User: The target is the NUDIX-family ADP-ribose pyrophosphatase YjhB from Haloarchaeobius.

Target sequence: MPPERINAAEVDRRLDRLHERYGEFPVAENREPLTTEQYADWTDDVDAYDYIGGAYCWIRRGETEAPSLSESMPDEAAADGDRVLLIMGRGVSHWGVPGGGIEDGETAEAAAEREVGEEVSIDCSVSDVLFVERVVGTHEETGSEVHLCYTFFEADYVDGEVAIQSGELNGACWFRELPADLHPAIEDRAHEWP

Starting nanobody, numbered sequentially: QVKLQESGGGLVQPGESLTLSCAVSVRLFSRVSLGWYRQAPGKQREMVASISSDGTINYLDSVKGRFTVSRDNTKNTVKLQMNSLKPEDTAIYYCNALIKLPRNIRNYWGQGTQVTVSS

Co-folded model of the target and the binder:
Amino acid sequence: MPPERINAAEVDRRLDRLHERYGEFPVAENREPLTTEQYADWTDDVDAYDYIGGAYCWIRRGETEAPSLSESMPDEAAADGDRVLLIMGRGVSHWGVPGGGIEDGETAEAAAEREVGEEVSIDCSVSDVLFVERVVGTHEETGSEVHLCYTFFEADYVDGEVAIQSGELNGACWFRELPADLHPAIEDRAHEWP
Amino acid sequence: QVKLQESGGGLVQPGESLTLSCAVSVRLFSRVSLGWYRQAPGKQREMVASISSDGTINYLDSVKGRFTVSRDNTKNTVKLQMNSLKPEDTAIYYCNALIKLPRNIRNYWGQGTQVTVSS
Repeated sequence: MPPERINAAEVDRRLDRLHERYGEFPVAENREPLTTEQYADWTDDVDAYDYIGGAYCWIRRGETEAPSLSESMPDEAAADGDRVLLIMGRGVSHWGVPGGGIEDGETAEAAAEREVGEEVSIDCSVSDVLFVERVVGTHEETGSEVHLCYTFFEADYVDGEVAIQSGELNGACWFRELPADLHPAIEDRAHEWP
Repeated sequence: QVKLQESGGGLVQPGESLTLSCAVSVRLFSRVSLGWYRQAPGKQREMVASISSDGTINYLDSVKGRFTVSRDNTKNTVKLQMNSLKPEDTAIYYCNALIKLPRNIRNYWGQGTQVTVSS
């Protein structure tokens, strides 16, 4: 019996759609060996929750969208240039981008925008794909695979003020200068910032 | 679809007991971590008790010894037995389910049930 390739066709369809809409973007493939127990857990996640991966946003806010500074601030603090919204999840020690799991067959764009609204109360609009991570969980004994897709978007701030739900995040902040502890997945984009 | 429904809240006097219950509509219930949180007016939501899928239990220090969390994997419920209630326990109590997925976590919350302990 040939090894299974769970979600592989759905990930292919999702990547094809993203290429059609956004053109070319980097796709990193990461293969993760799974024990029999881990493989069973991943297949259960797919079966029970239709899990396909996640979608995240590098959200930029332009200087014209920033609130006015108080009268006591120096003129140099005004017109600071662009800022990016980063979050720190509970139990995590690094800053990352907002987003989360894709649900209910939604597009990666819809998932990213929904999760941003849920996590930090910000409306954003996806503008481009920065990169996609294709994760291939491989059962170490059989070679069967579960494919997952994690899409990272560039997005623009539309509306809202940061408000986090304390049960899910430790913090969220607009950064002009990036913090030192960043999630590895966003380091390449961070090196290009601003 | 994951849905959580709390019940059992109400108005009681200091020293009395209440049992909160949460019906959790989820597949693979035995692998889900469950908890109770509360939020008083003007305060942040705080964890009161948790019971993980592996059976690990944690309590907020101020309720330890008075509150007991339990789960029933055959009925898909989590319960919070609250004894020796105090006015400072007054809050909306929320049921929470946490589902761990590869590289993501899904949290689900109930709509809450009011517990009021008269002063």

All structures and binding outcomes here are computed predictions, not measurements.

What does P to I at position 102 of the binder do?

Expert: P102, in CDR3, rests against the target's W42, Y51 and L148, and its backbone hydrogen-bonds to Y51 and Y150. Predicted binding is reduced, so the starting design remains the parent. Isoleucine keeps those partners and adds target D45, while binder R31 loses target D41. Proline's rigid ring may help hold the loop in shape.

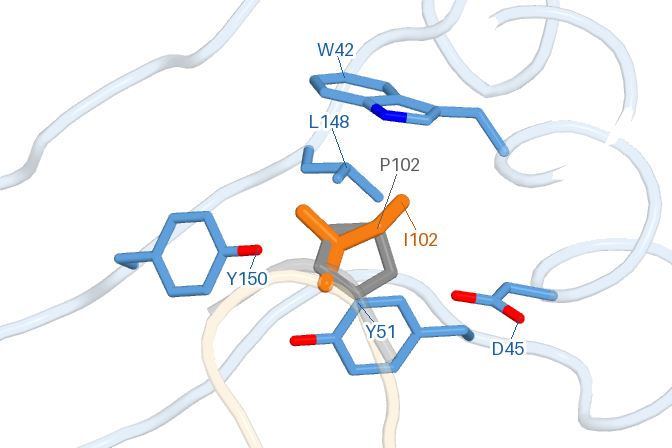
P to I at position 102, with the old side chain gray, the new one orange, and target W42, D45, Y51, L148 and Y150 blue. Dashes in these pictures mark polar contacts in a single prediction; some don't hold up in repeat predictions, and the text doesn't count them.

User: What about N to G at position 104 with R to Y at position 106?

Expert: In CDR3, N104 hydrogen-bonds to target Y51 and Y56 and touches G100, while R106 forms a salt bridge with target E103 and bonds to the I102 backbone. The predicted loss is large, and the mutant has no reliable bound structure. Losing these polar contacts is a plausible cause, though neither edit can be singled out.

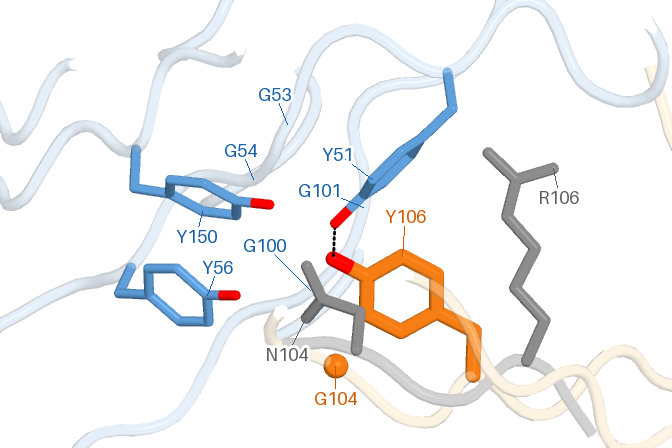
N to G at position 104 and R to Y at position 106, with target Y51, Y56, G100 and G101.

User: And P to I at position 102 with R to S at position 106?

Expert: P102 sits among target W42, Y51 and L148, and R106 pairs with target E103. Predicted binding is much weaker, with no dependable placement. The isoleucine alone costs less, which suggests that removing the arginine adds to the damage.

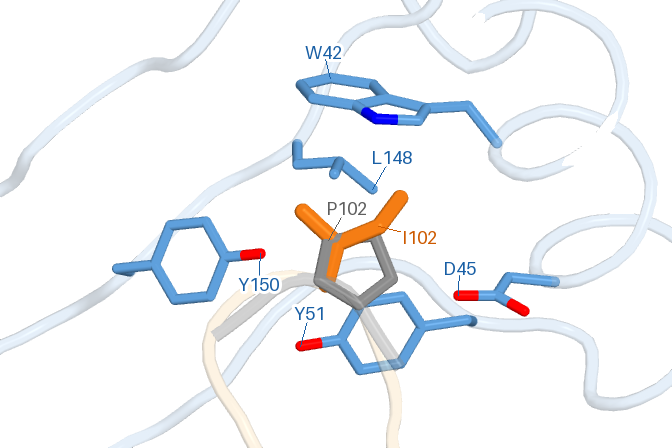
P to I at position 102, with target W42, Y51, L148 and Y150.

User: How does L to Y at position 28 fare?

Expert: L28, in CDR1, lies against D44 and A48 on a target helix. Predicted binding is essentially unchanged, and the parent keeps leucine. Tyrosine retains those contacts and hydrogen-bonds to target D47, but binder W109 loses its bond to target E168, so the changes may offset each other.

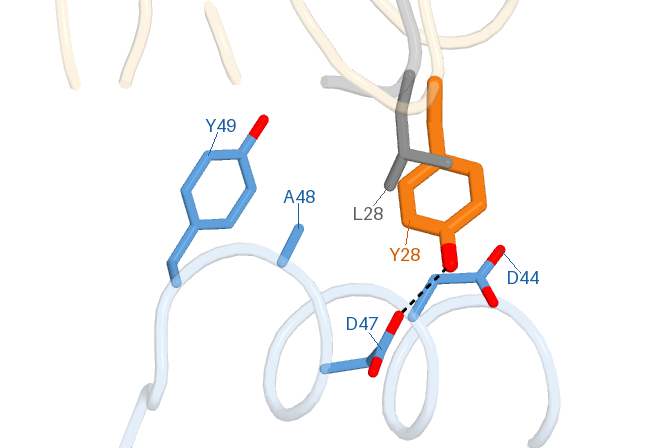
L to Y at position 28, with target D44, D47, A48 and Y49.

User: What happens with L to M at position 101 and R to I at position 106?

Expert: L101, in CDR3, touches target D45 and Y51, and R106 engages target I102 and E103. This mutant underperforms in silico. Methionine adds target Y49, but isoleucine finds no lasting partner, and some CDR1 contacts disappear. The lost salt bridge to E103 is a likely cause, since every mutant lacking R106 so far falls behind.

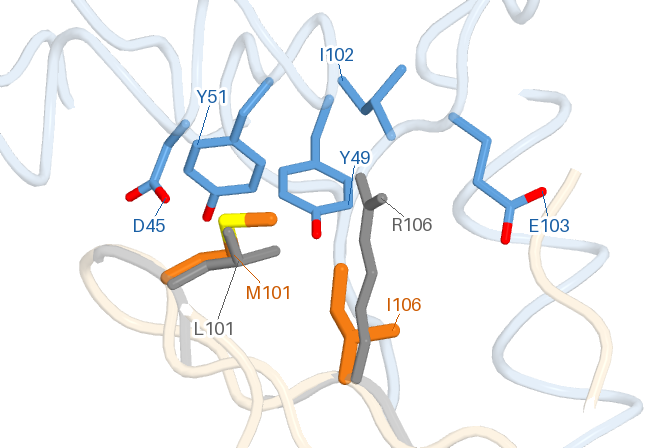
L to M at position 101 and R to I at position 106, with target D45, Y49, Y51, I102 and E103.

User: And V to M at position 26 with R to K at position 103?

Expert: V26, in CDR1, touches target Y49. R103, in CDR3, forms salt bridges with target E32 and E133 and lies along V135 and Y150. Predicted binding is improved, and this mutant becomes the parent. Lysine keeps E32, V135 and Y150, methionine only grazes Y49, and binder L28 now reaches that tyrosine. These contacts do not explain the gain or show which edit supplies it.

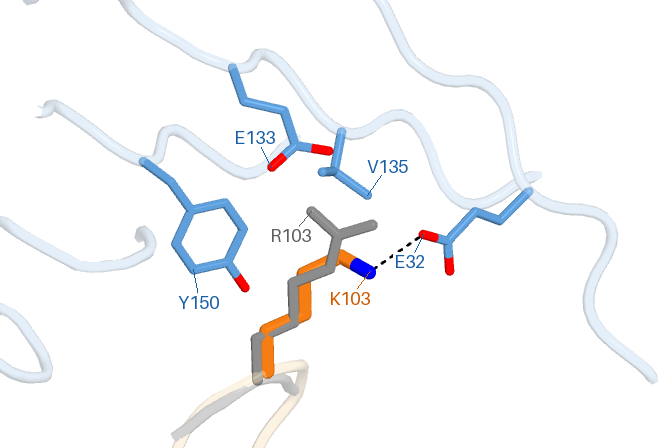
R to K at position 103, with target E32, E133, V135 and Y150.

User: What comes of R to E at position 27 with I to G at position 99?

Expert: R27, in CDR1, pairs with target D47, touches A48 and bonds through its backbone to Y49. I99, in CDR3, also leans on Y49. Predicted binding drops sharply, leaving no trustworthy complex. Glutamate may be repelled by D47, and glycine removes a hydrophobic side chain, so either could be responsible.

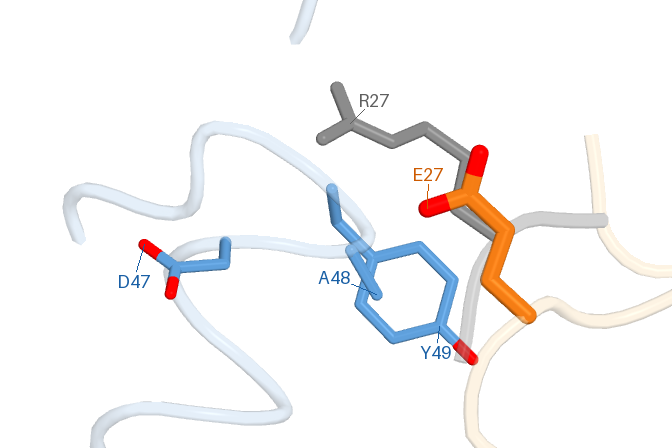
R to E at position 27, with target D47, A48 and Y49.

User: How about R to D at position 31 with N to W at position 107?

Expert: R31, in CDR1, touches target D41 and forms a salt bridge with D45, while N107, in CDR3, hydrogen-bonds to target E168. The result is a large predicted loss, with the binder's position uncertain. Aspartate would face an acidic helix, and tryptophan may be too bulky to replace asparagine, but their effects cannot be separated.

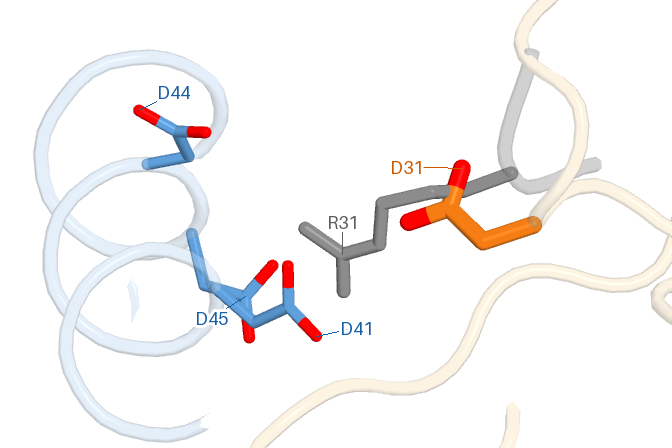
R to D at position 31, overlaid on the parent's pose, with target D41, D44 and D45.

User: What does L to Y at position 28 do alongside N to T at position 107?

Expert: In this parent, L28 contacts target D44, A48 and Y49, and N107 bonds to target E168. The mutant underperforms badly in silico. Tyrosine gains a hydrogen bond to D44 but loses Y49, and threonine hardly reaches E168. Tyrosine's earlier neutral result points toward the threonine, although that result comes from a different parent.

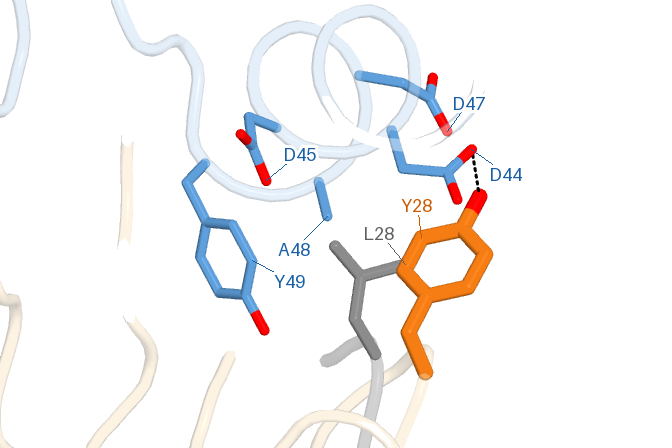
L to Y at position 28, with target D44, D45, D47, A48 and Y49.

User: And I to L at position 99?

Expert: I99 rests on target Y49. Predicted binding is stronger, and the edit is carried forward. Leucine touches the same residue, so the contacts give no clear reason. Moving the side chain's branch farther from the backbone may fit the aromatic ring better.

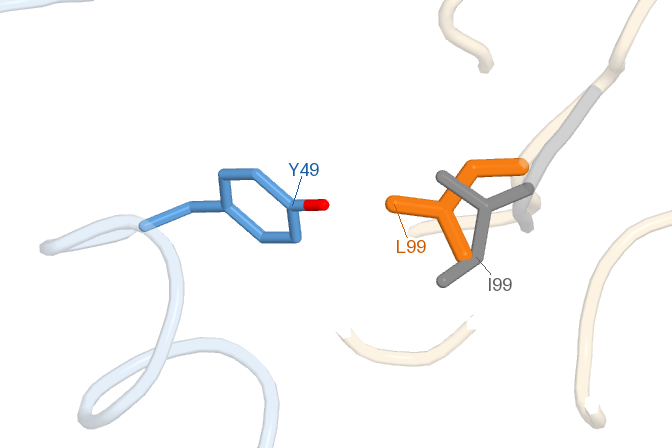
I to L at position 99, with target Y49.

User: What about M to L at position 26 with P to L at position 102?

Expert: M26 only brushes target Y49, while P102 nestles against target W42, Y51 and L148, with backbone bonds to Y51 and Y150. Predicted binding is greatly reduced. L26 makes fuller contact with Y49, and L102 keeps the hydrophobic contacts but loses its backbone bonds. Binder R27 also loses its salt bridge to target D47. This again suggests that proline shapes the loop, though the edit is not isolated here.

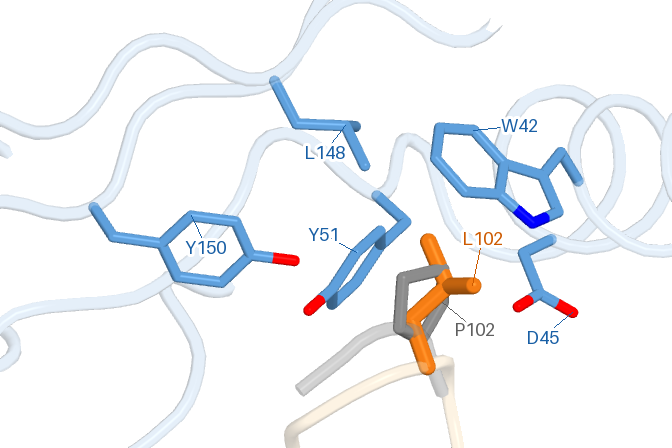
P to L at position 102, with target W42, Y51, L148 and Y150.

User: How does L to W at position 28 turn out?

Expert: L28 sits against target D44, A48 and Y49. Predicted binding is far weaker, and no convincing bound arrangement emerges. Since tyrosine is tolerated in the starting design, the trouble may be that tryptophan's larger ring system cannot fit against the helix.

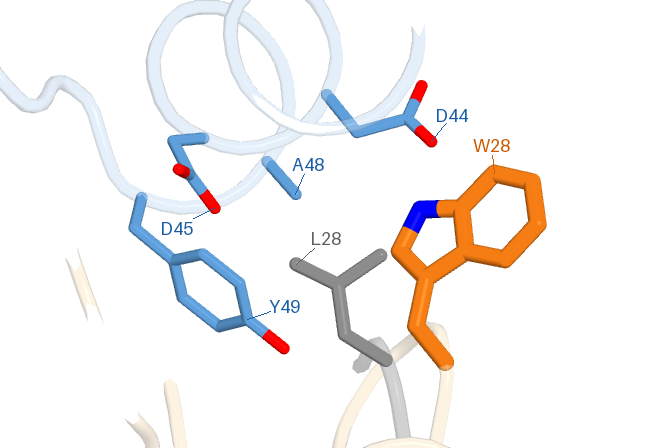
L to W at position 28, with target D44, D45, A48 and Y49.

User: And R to Y at position 31?

Expert: R31 here forms salt bridges with target D41 and D45 and bonds to the D41 backbone. This edit alone brings a large predicted loss, without a reliable structure to inspect. Tyrosine cannot supply the positive charge that these aspartates probably favor.

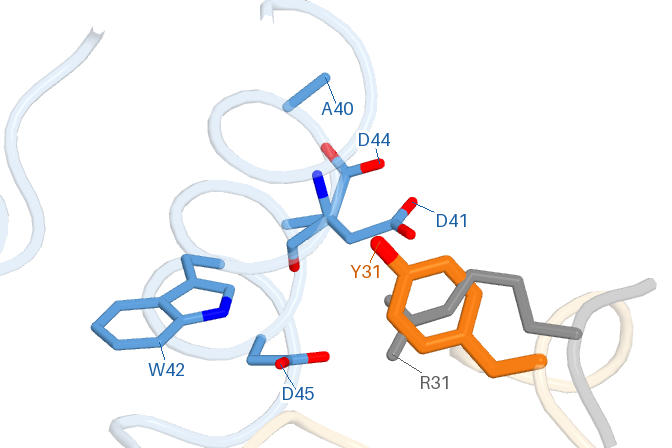
R to Y at position 31, overlaid on the parent's pose, with target D41, W42, D44 and D45.

User: What happens with L to M at position 101 and Y to F at position 108?

Expert: L101 contacts target D45 and Y51, and Y108, also in CDR3, just skims target Y49. The mutant outperforms the parent in silico and replaces it. Both new side chains settle against Y49. Elsewhere, binder K103 switches from target E32 to E133, and binder N104 and R45 gain hydrogen bonds to target G101 and S166, respectively. Closer hydrophobic packing around Y49 may explain the gain, but neither edit can take sole credit.

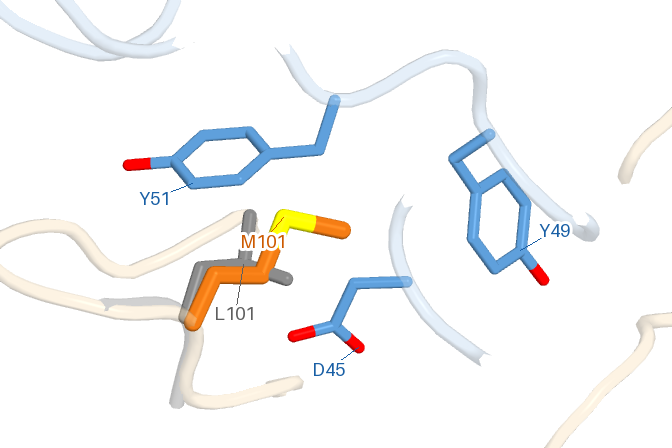
L to M at position 101, with target D45, Y49 and Y51.

User: What about L to V at position 99 with N to H at position 104?

Expert: L99 touches target Y49, and N104 hydrogen-bonds to target Y51, Y56 and the G101 backbone. Predicted binding is much reduced, with no credible placement, so the parent stays. Valine may be too short to pack well, and histidine may not reproduce asparagine's bonding geometry.

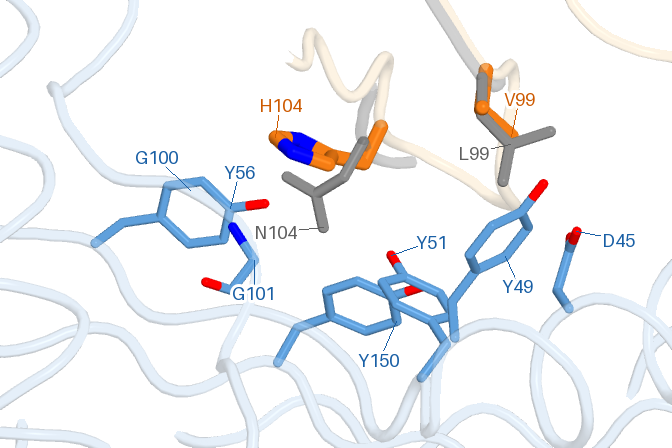
L to V at position 99 and N to H at position 104, with target Y49, Y51, Y56, G100 and G101.

User: Which design is best overall?

Expert: It carries V to M at position 26, I to L at position 99, L to M at position 101, R to K at position 103 and Y to F at position 108. Its predicted binding is far stronger than the starting design's, and its interface is modelled with confidence.

Final sequence: QVKLQESGGGLVQPGESLTLSCAVSMRLFSRVSLGWYRQAPGKQREMVASISSDGTINYLDSVKGRFTVSRDNTKNTVKLQMNSLKPEDTAIYYCNALLKMPKNIRNFWGQGTQVTVSS

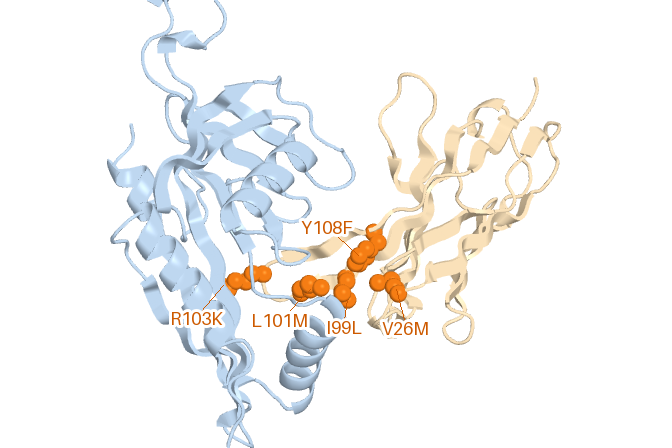
The final complex, with the target pale blue, the binder pale orange and side chains that differ from the start as orange spheres.

User: What does this target want from a binder?

Expert: The predictions favor positive side chains facing the target's acidic residues: binder R27 at D47, R31 at D41 and D45, K103 near E32 and E133, and R106 at E103. They also favor hydrophobic packing around target Y49, supplied by binder L28, L99, M101 and F108. Every predicted gain comes from conservative edits and includes a change beside that tyrosine.

Shape appears to matter at binder P102, which meets target W42, Y51 and L148. Small amides suit the polar sites, with binder N104 bonding to target Y51 and Y56, and binder N107 to target E168.

The predictions argue most directly against isoleucine at binder position 102, tryptophan at 28 and tyrosine at 31. Paired edits also warn against placing acidic residues opposite the acidic helix, shortening the side chain at 99, or replacing N104, R106 or N107.